User: The target is a bacterial hydrogenase maturation protease: MKLSHFPVSLSRHSITNMKRTLIVGFGNLDRTDDGVAFHVVNAFRRRLGLAALDQNSTGLDDLGKSVDSVFISQLVPEMIDLLDGYDRIIFVDAHVDPALDELYCVAVSTEEAGLTFTHHMSPATLLAFYKAIHGRNLEGHLVSILGHNFDFNHNLSKETQSLVEPAVDRILSLNGYKVKTNDPAT

The starting design is a 63-residue minibinder: MSENAIFIASLIAYLVFQLVSRSKDKGGDGNSKEIKLIIKLIKKYSKKLKRLLKEEDEEERER

Structure prediction before any mutation:
Amino acid sequence: MKLSHFPVSLSRHSITNMKRTLIVGFGNLDRTDDGVAFHVVNAFRRRLGLAALDQNSTGLDDLGKSVDSVFISQLVPEMIDLLDGYDRIIFVDAHVDPALDELYCVAVSTEEAGLTFTHHMSPATLLAFYKAIHGRNLEGHLVSILGHNFDFNHNLSKETQSLVEPAVDRILSLNGYKVKTNDPAT
Amino acid sequence: MSENAIFIASLIAYLVFQLVSRSKDKGGDGNSKEIKLIIKLIKKYSKKLKRLLKEEDEEERER
């Protein structure tokens, strides 16, 4: 199946390429698979010909593209005004729930946002605060990747590493980039 | 009080909690810039909440 069916001959995606998107990877880079989002962000950046982030870089100094990408240790309320520059937010993290898909993708709903006074803010809570401050619903997606090992290590487990490129494919699809239909044949 | 006012008040409360928590965790002057930013946000969102509550009171009184 082709991604574009329109009669106009465009060399790239023809559907809704006007949305500014921010990809926010978060997690602990020093805890094996809890750092998977760093690897996903860098794989995404590599596919777009962008410089990879090193372990001391967030990407917050490299904004202004139609799709921006950053990696941070955790979601923080300081981000609320940053989000106002975008039409879509794609959150990337690790999860540990074996009942969920290994590559778990869900739209973020602000209607079930909890109010907690912990160190951890959820994507839903962040977007709920955004809505209250800026007065609009911001399209949000969560791409959550099953982690298998959380020891002190920068390298991913083989299992979780195998999910990095599929996660990038899903992120590209969410942004309206083409999805190849013949991948298994090649 | 509107749902938006409740969420903004909750955000302010969360920022105050974060201010206290981050001040104790660092224990020094290494995150002074971070603390100043949180204080700035508390002031900004408090002003927005005050304006929102004033507007809601005026709308209710004029009905």

How does it sit?

Expert: All structures and binding effects here are computed rather than measured. The binder's first helix covers a hydrophobic target patch including Pro77, Leu115, Phe129 and Ile133. Its second helix meets target Glu78, Asp81 and Ile133. Each round modifies the incumbent, the best design so far.

User: What happens with alanine 13 to tyrosine, tyrosine 14 to methionine and lysine 48 to arginine?

Expert: The variant ranks worse, so the start stays. Originally, binder Ala13 has no steady partner, Tyr14 rests against target Pro77 and Met121, and Lys48 hydrogen-bonds to target Ile133's backbone. The variant cannot be placed reliably, so contacts cannot explain the decline.

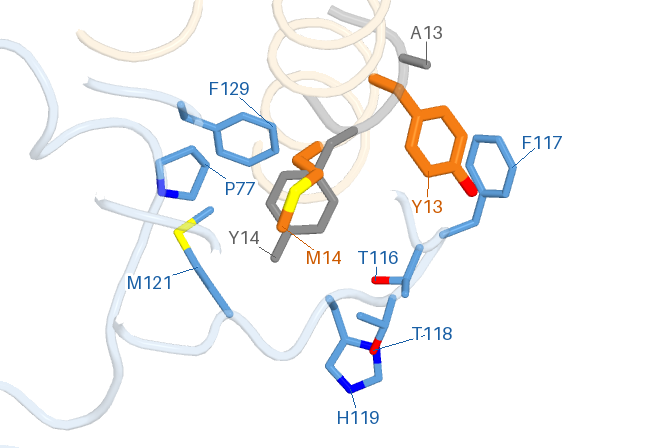
Tyrosine 14 to methionine and alanine 13 to tyrosine near target Pro77, Phe117 and Met121, with old side chains gray, new ones orange and target residues blue. In every panel, a dashed line is a polar contact in that particular model; the discussion ignores those that don't recur across predictions.

User: And leucine 15 to methionine?

Expert: It ranks better and becomes the incumbent. Both first-helix side chains touch target Pro77, while binder Ile6 gains contact with target Leu115. Flexible methionine may let the helix settle more comfortably.

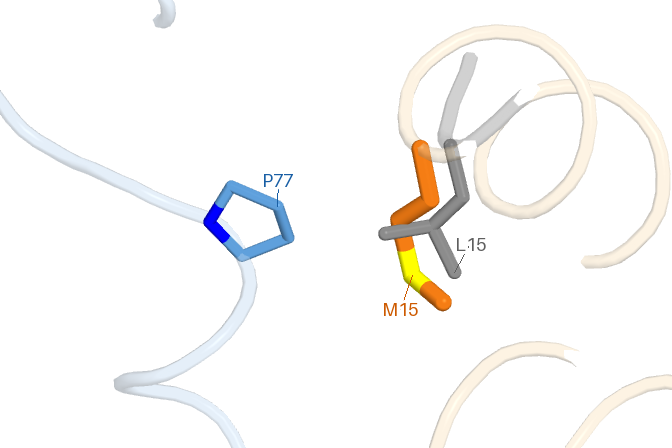
Leucine 15 to methionine beside target Pro77.

User: What about leucine 11 to proline, leucine 37 to valine and tyrosine 45 to arginine?

Expert: Predicted binding is far weaker, and none is kept. In the incumbent, Leu11 touches target Ile80, Phe129 and Ile133, Leu37 meets target Glu78, and Tyr45 hydrogen-bonds to target Asp81. No dependable pose emerges afterward. Proline may disrupt the first helix, but its effect is not isolated.

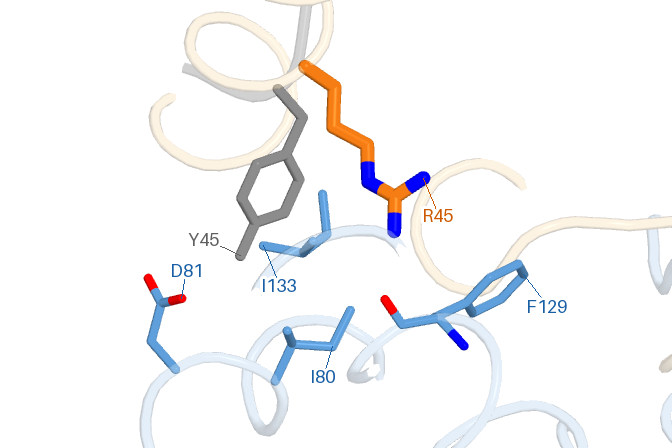
Tyrosine 45 to arginine, overlaid on the earlier pose, near target Ile80, Asp81 and Ile133.

User: Methionine 15 to phenylalanine?

Expert: This ranks far worse, so methionine stays. The ring reaches target Glu78 as well as Pro77, and the binder shifts. Its Tyr14 leaves target Phe117 and Met121, and its Arg22 loses a salt bridge to target Glu78. The rigid ring seems too bulky here.

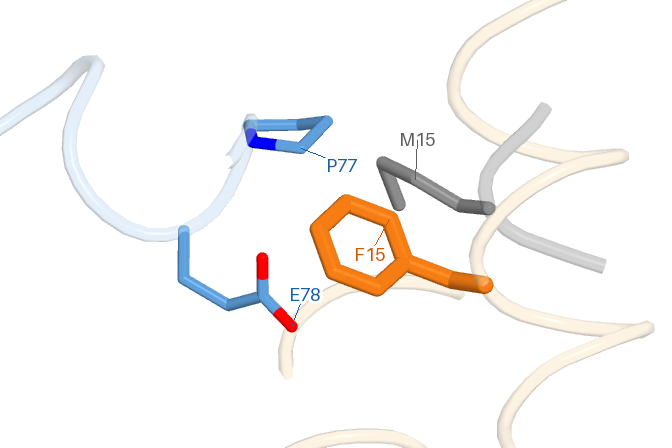
Methionine 15 to phenylalanine beside target Pro77 and Glu78.

User: How do glutamate 3 to arginine, leucine 11 to alanine and methionine 15 to leucine fare?

Expert: Together they are computed to be favorable, and all carry forward. On the first helix, Arg3 hydrogen-bonds to target Thr110's backbone, where Glu3 has no stable contact. Binder Ala11 keeps only target Phe129, and Leu15 still meets target Pro77. Binder Tyr14 gains hydrogen bonds to target Thr118. Small alanine may let the helix sit closer, though no single substitution can take the credit.

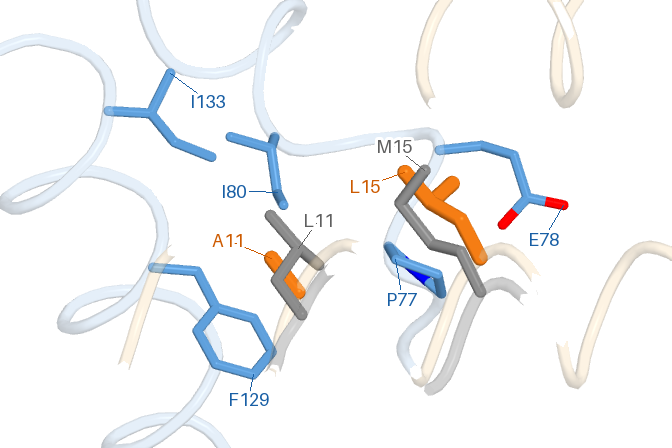
Leucine 11 to alanine and methionine 15 to leucine near target Pro77, Ile80 and Phe129.

User: Tyrosine 14 to valine?

Expert: The result is expected to be a weaker binder and is dropped. Valine retains target Pro77, Phe117 and Phe129 and adds Thr116, but loses Met121 and the Thr118 hydrogen bonds. Reach and a polar tip probably matter here.

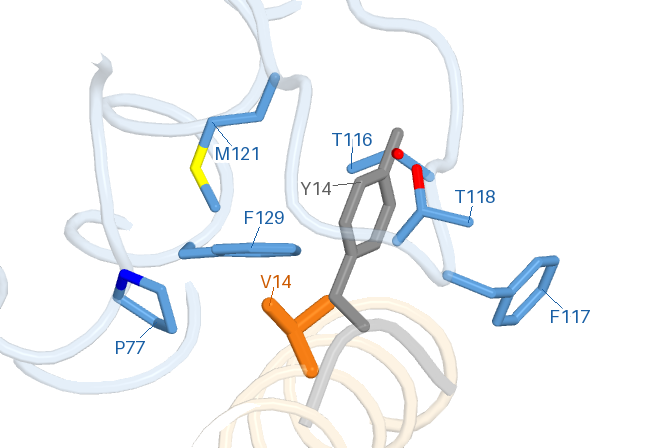
Tyrosine 14 to valine among target Pro77, Thr118 and Met121.

User: What does phenylalanine 7 to leucine do?

Expert: Predicted binding is stronger, making this the incumbent. This first-helix position keeps target Leu115, Ala128 and Phe129, trading Ala113 for Ala132. Leucine may fit that hydrophobic surface better than a flat ring.

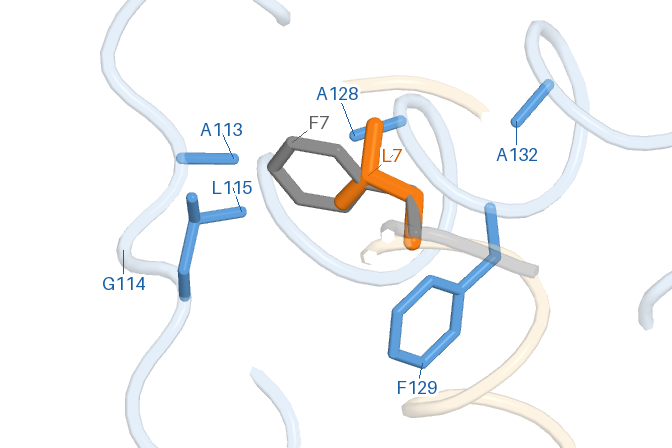
Phenylalanine 7 to leucine near target Leu115, Phe129 and Ala132.

User: Phenylalanine 17 to valine?

Expert: It ranks about the same, so the incumbent stands. The first-helix ring lies against target Phe117 and His119, whereas valine only grazes Phe117. That packing may be dispensable, or offset by binder Arg3's new hydrogen bond to target Glu111's backbone.

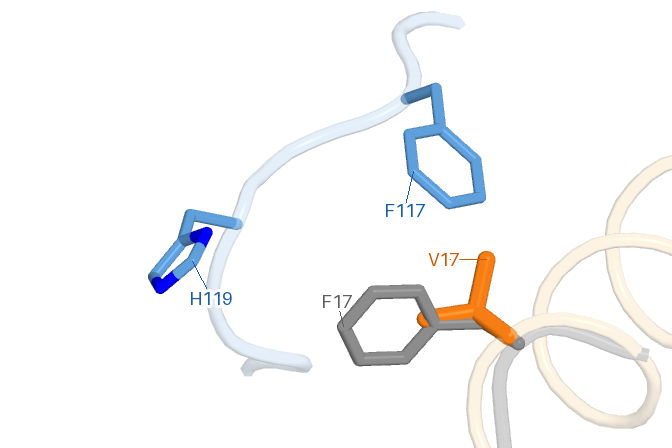
Phenylalanine 17 to valine beside target Phe117 and His119.

User: And a round with alanine 13 to valine, glutamine 18 to methionine and lysine 44 to asparagine?

Expert: Predicted binding is essentially unchanged, and none is adopted. Binder Val13 makes fuller contact with target Phe117. Binder Met18 preserves glutamine's packing but loses its hydrogen bond to target Glu78, while Asn44 gives up the salt bridge to target Asp81. Added packing may balance the polar losses.

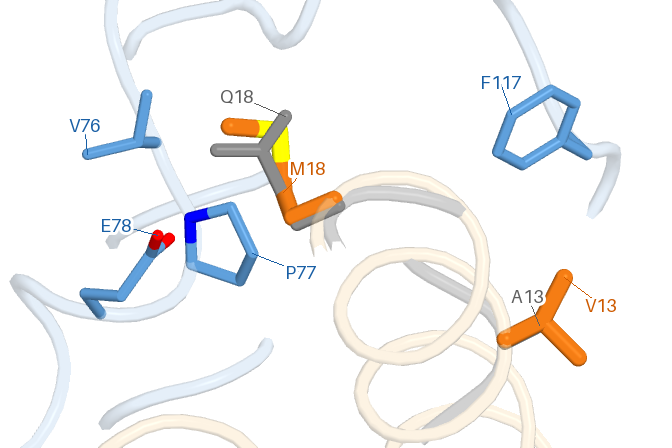
Glutamine 18 to methionine and alanine 13 to valine near target Pro77, Glu78 and Phe117.

User: Serine 10 to leucine, tyrosine 14 to lysine and aspartate 29 to lysine?

Expert: The variant ranks roughly level with the incumbent, which stays. Binder Leu10 extends serine's contact with target Phe129 to Leu115, Thr116 and Phe117. Binder Lys14 keeps much of tyrosine's packing and the hydrogen bond to target Thr118's backbone, but not to its side chain. Binder position 29 remains off the interface. Long, polar-tipped lysine may partly replace tyrosine, with leucine perhaps compensating.

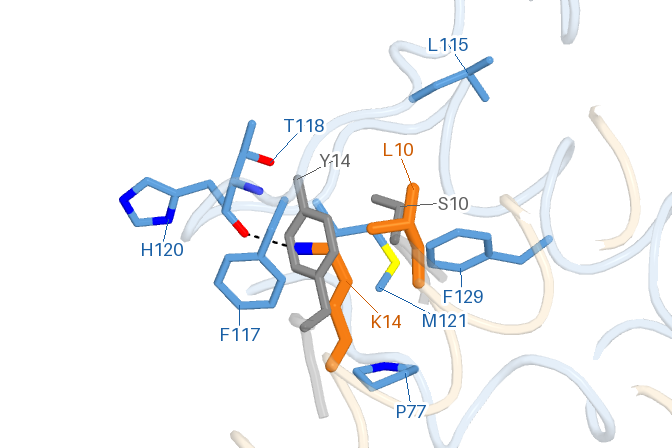
Tyrosine 14 to lysine and serine 10 to leucine near target Leu115, Thr118 and Phe129.

User: Alanine 11 to methionine?

Expert: This is computed to be highly unfavorable, so alanine remains. Methionine reaches beyond target Phe129 to Pro77 and Met121, but the binder moves, and its Tyr14 loses the hydrogen bond to target Thr118's backbone. The extra bulk probably pushes the helix out of place.

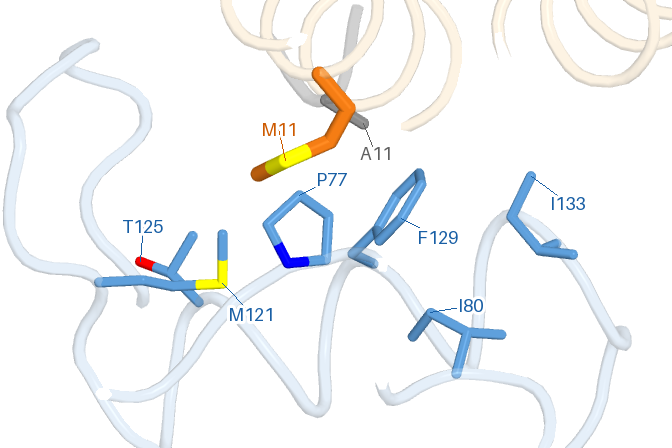
Alanine 11 to methionine among target Pro77, Met121 and Phe129.

User: What about lysine 44 to histidine?

Expert: It ranks worse and is set aside. Lysine forms a salt bridge from the second helix to target Asp81, which histidine scarcely reaches. Being shorter and mostly neutral, histidine likely suits that acid poorly. The earlier asparagine variant loses the same bridge, but its other substitutions may mask the cost.

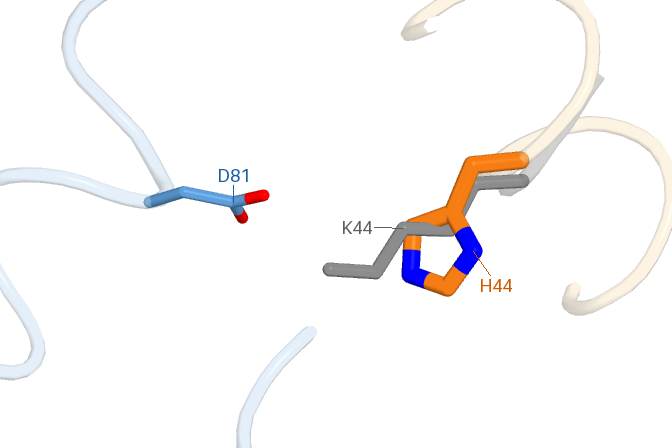
Lysine 44 to histidine beside target Asp81.

User: Tyrosine 45 to histidine?

Expert: Predicted binding is weaker, so tyrosine stays. From the second helix it touches target Ile80 and Ile133 and hydrogen-bonds to Asp81, while histidine retains only Ile133. Binder Lys48 also loses its hydrogen bond to the target backbone. The smaller ring apparently cannot span this site.

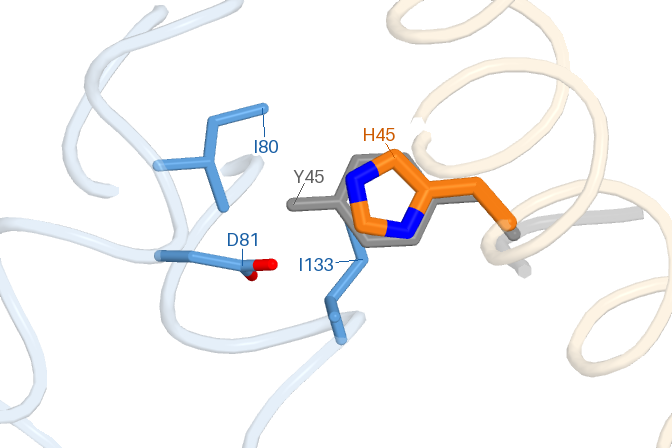
Tyrosine 45 to histidine near target Ile80, Asp81 and Ile133.

User: How about phenylalanine 17 to isoleucine?

Expert: The substitution is computed to be about neutral, and the incumbent stays. Isoleucine still rests against target Phe117 but gives up His119. Together with the valine result, this suggests the position does not need an aromatic ring.

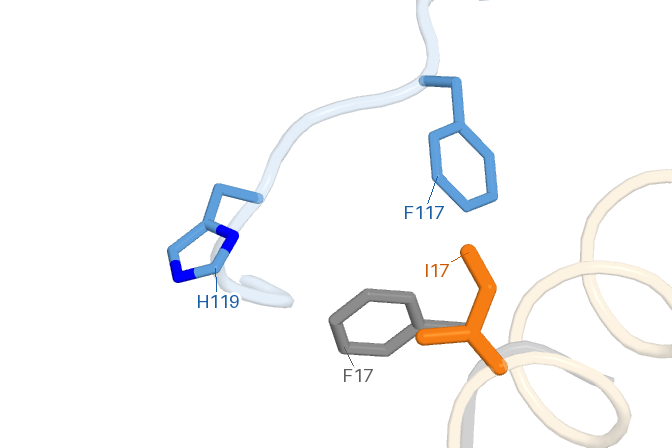
Phenylalanine 17 to isoleucine beside target Phe117 and His119.

User: Asparagine 4 to threonine, serine 10 to leucine and leucine 37 to tyrosine?

Expert: The combination ranks better and is kept. Binder Thr4 touches target Ala132, as asparagine does, and Leu10 again adds target Leu115, Thr116 and Phe117. On the second helix, Tyr37 reaches target Glu78, which Leu37 no longer touches steadily. Broader packing plausibly helps, but no substitution is tested alone.

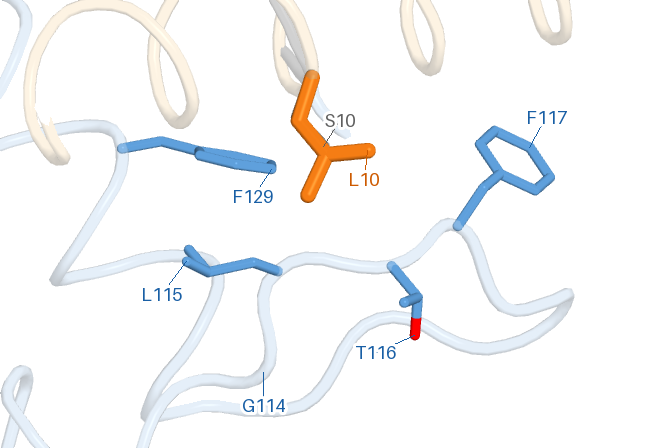
Serine 10 to leucine among target Leu115, Thr116, Phe117 and Phe129.

User: Which design is best overall?

Expert: That last one, which ranks far better than the start and has a confidently predicted interface: MSRTAILIALAIAYLVFQLVSRSKDKGGDGNSKEIKYIIKLIKKYSKKLKRLLKEEDEEERER

It differs from the start in carrying Arg3, Thr4, Leu7, Leu10, Ala11 and Tyr37.

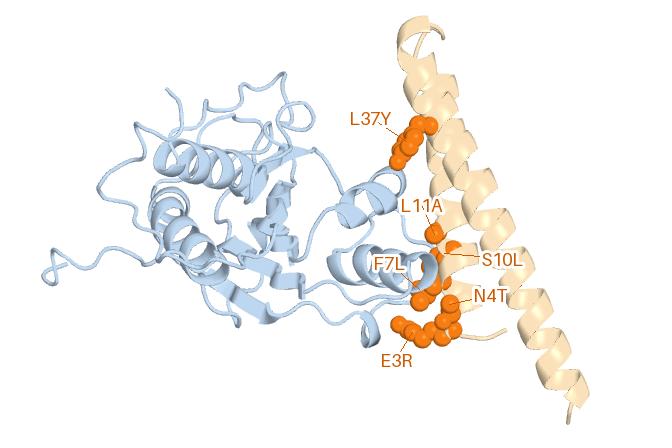
The whole final complex, with the target pale blue, the binder pale orange and side chains that differ from the start as orange spheres.

User: So what does this target want from a binder?

Expert: The predictions favor a first helix whose hydrophobic side chains are sized to fit. That means leucines at binder positions 7 and 10 over target Leu115 and Phe129, small alanine at 11, and leucine or methionine at 15 against target Pro77. Binder position 14 appears to need a long side chain with a polar tip, such as tyrosine, that reaches target Met121 and hydrogen-bonds to Thr118. Position 17 is more tolerant.

Around that patch, the favored design meets the target's acids with binder Arg3 at target Glu111, binder Gln18, Arg22 and Tyr37 at target Glu78, and binder Lys44 and Tyr45 at target Asp81. The predictions argue against methionine at binder position 11, phenylalanine at 15, valine at 14, histidine at 44 or 45, and probably proline within the first helix. Extra contacts are not expected to help when the bulk that makes them displaces the binder.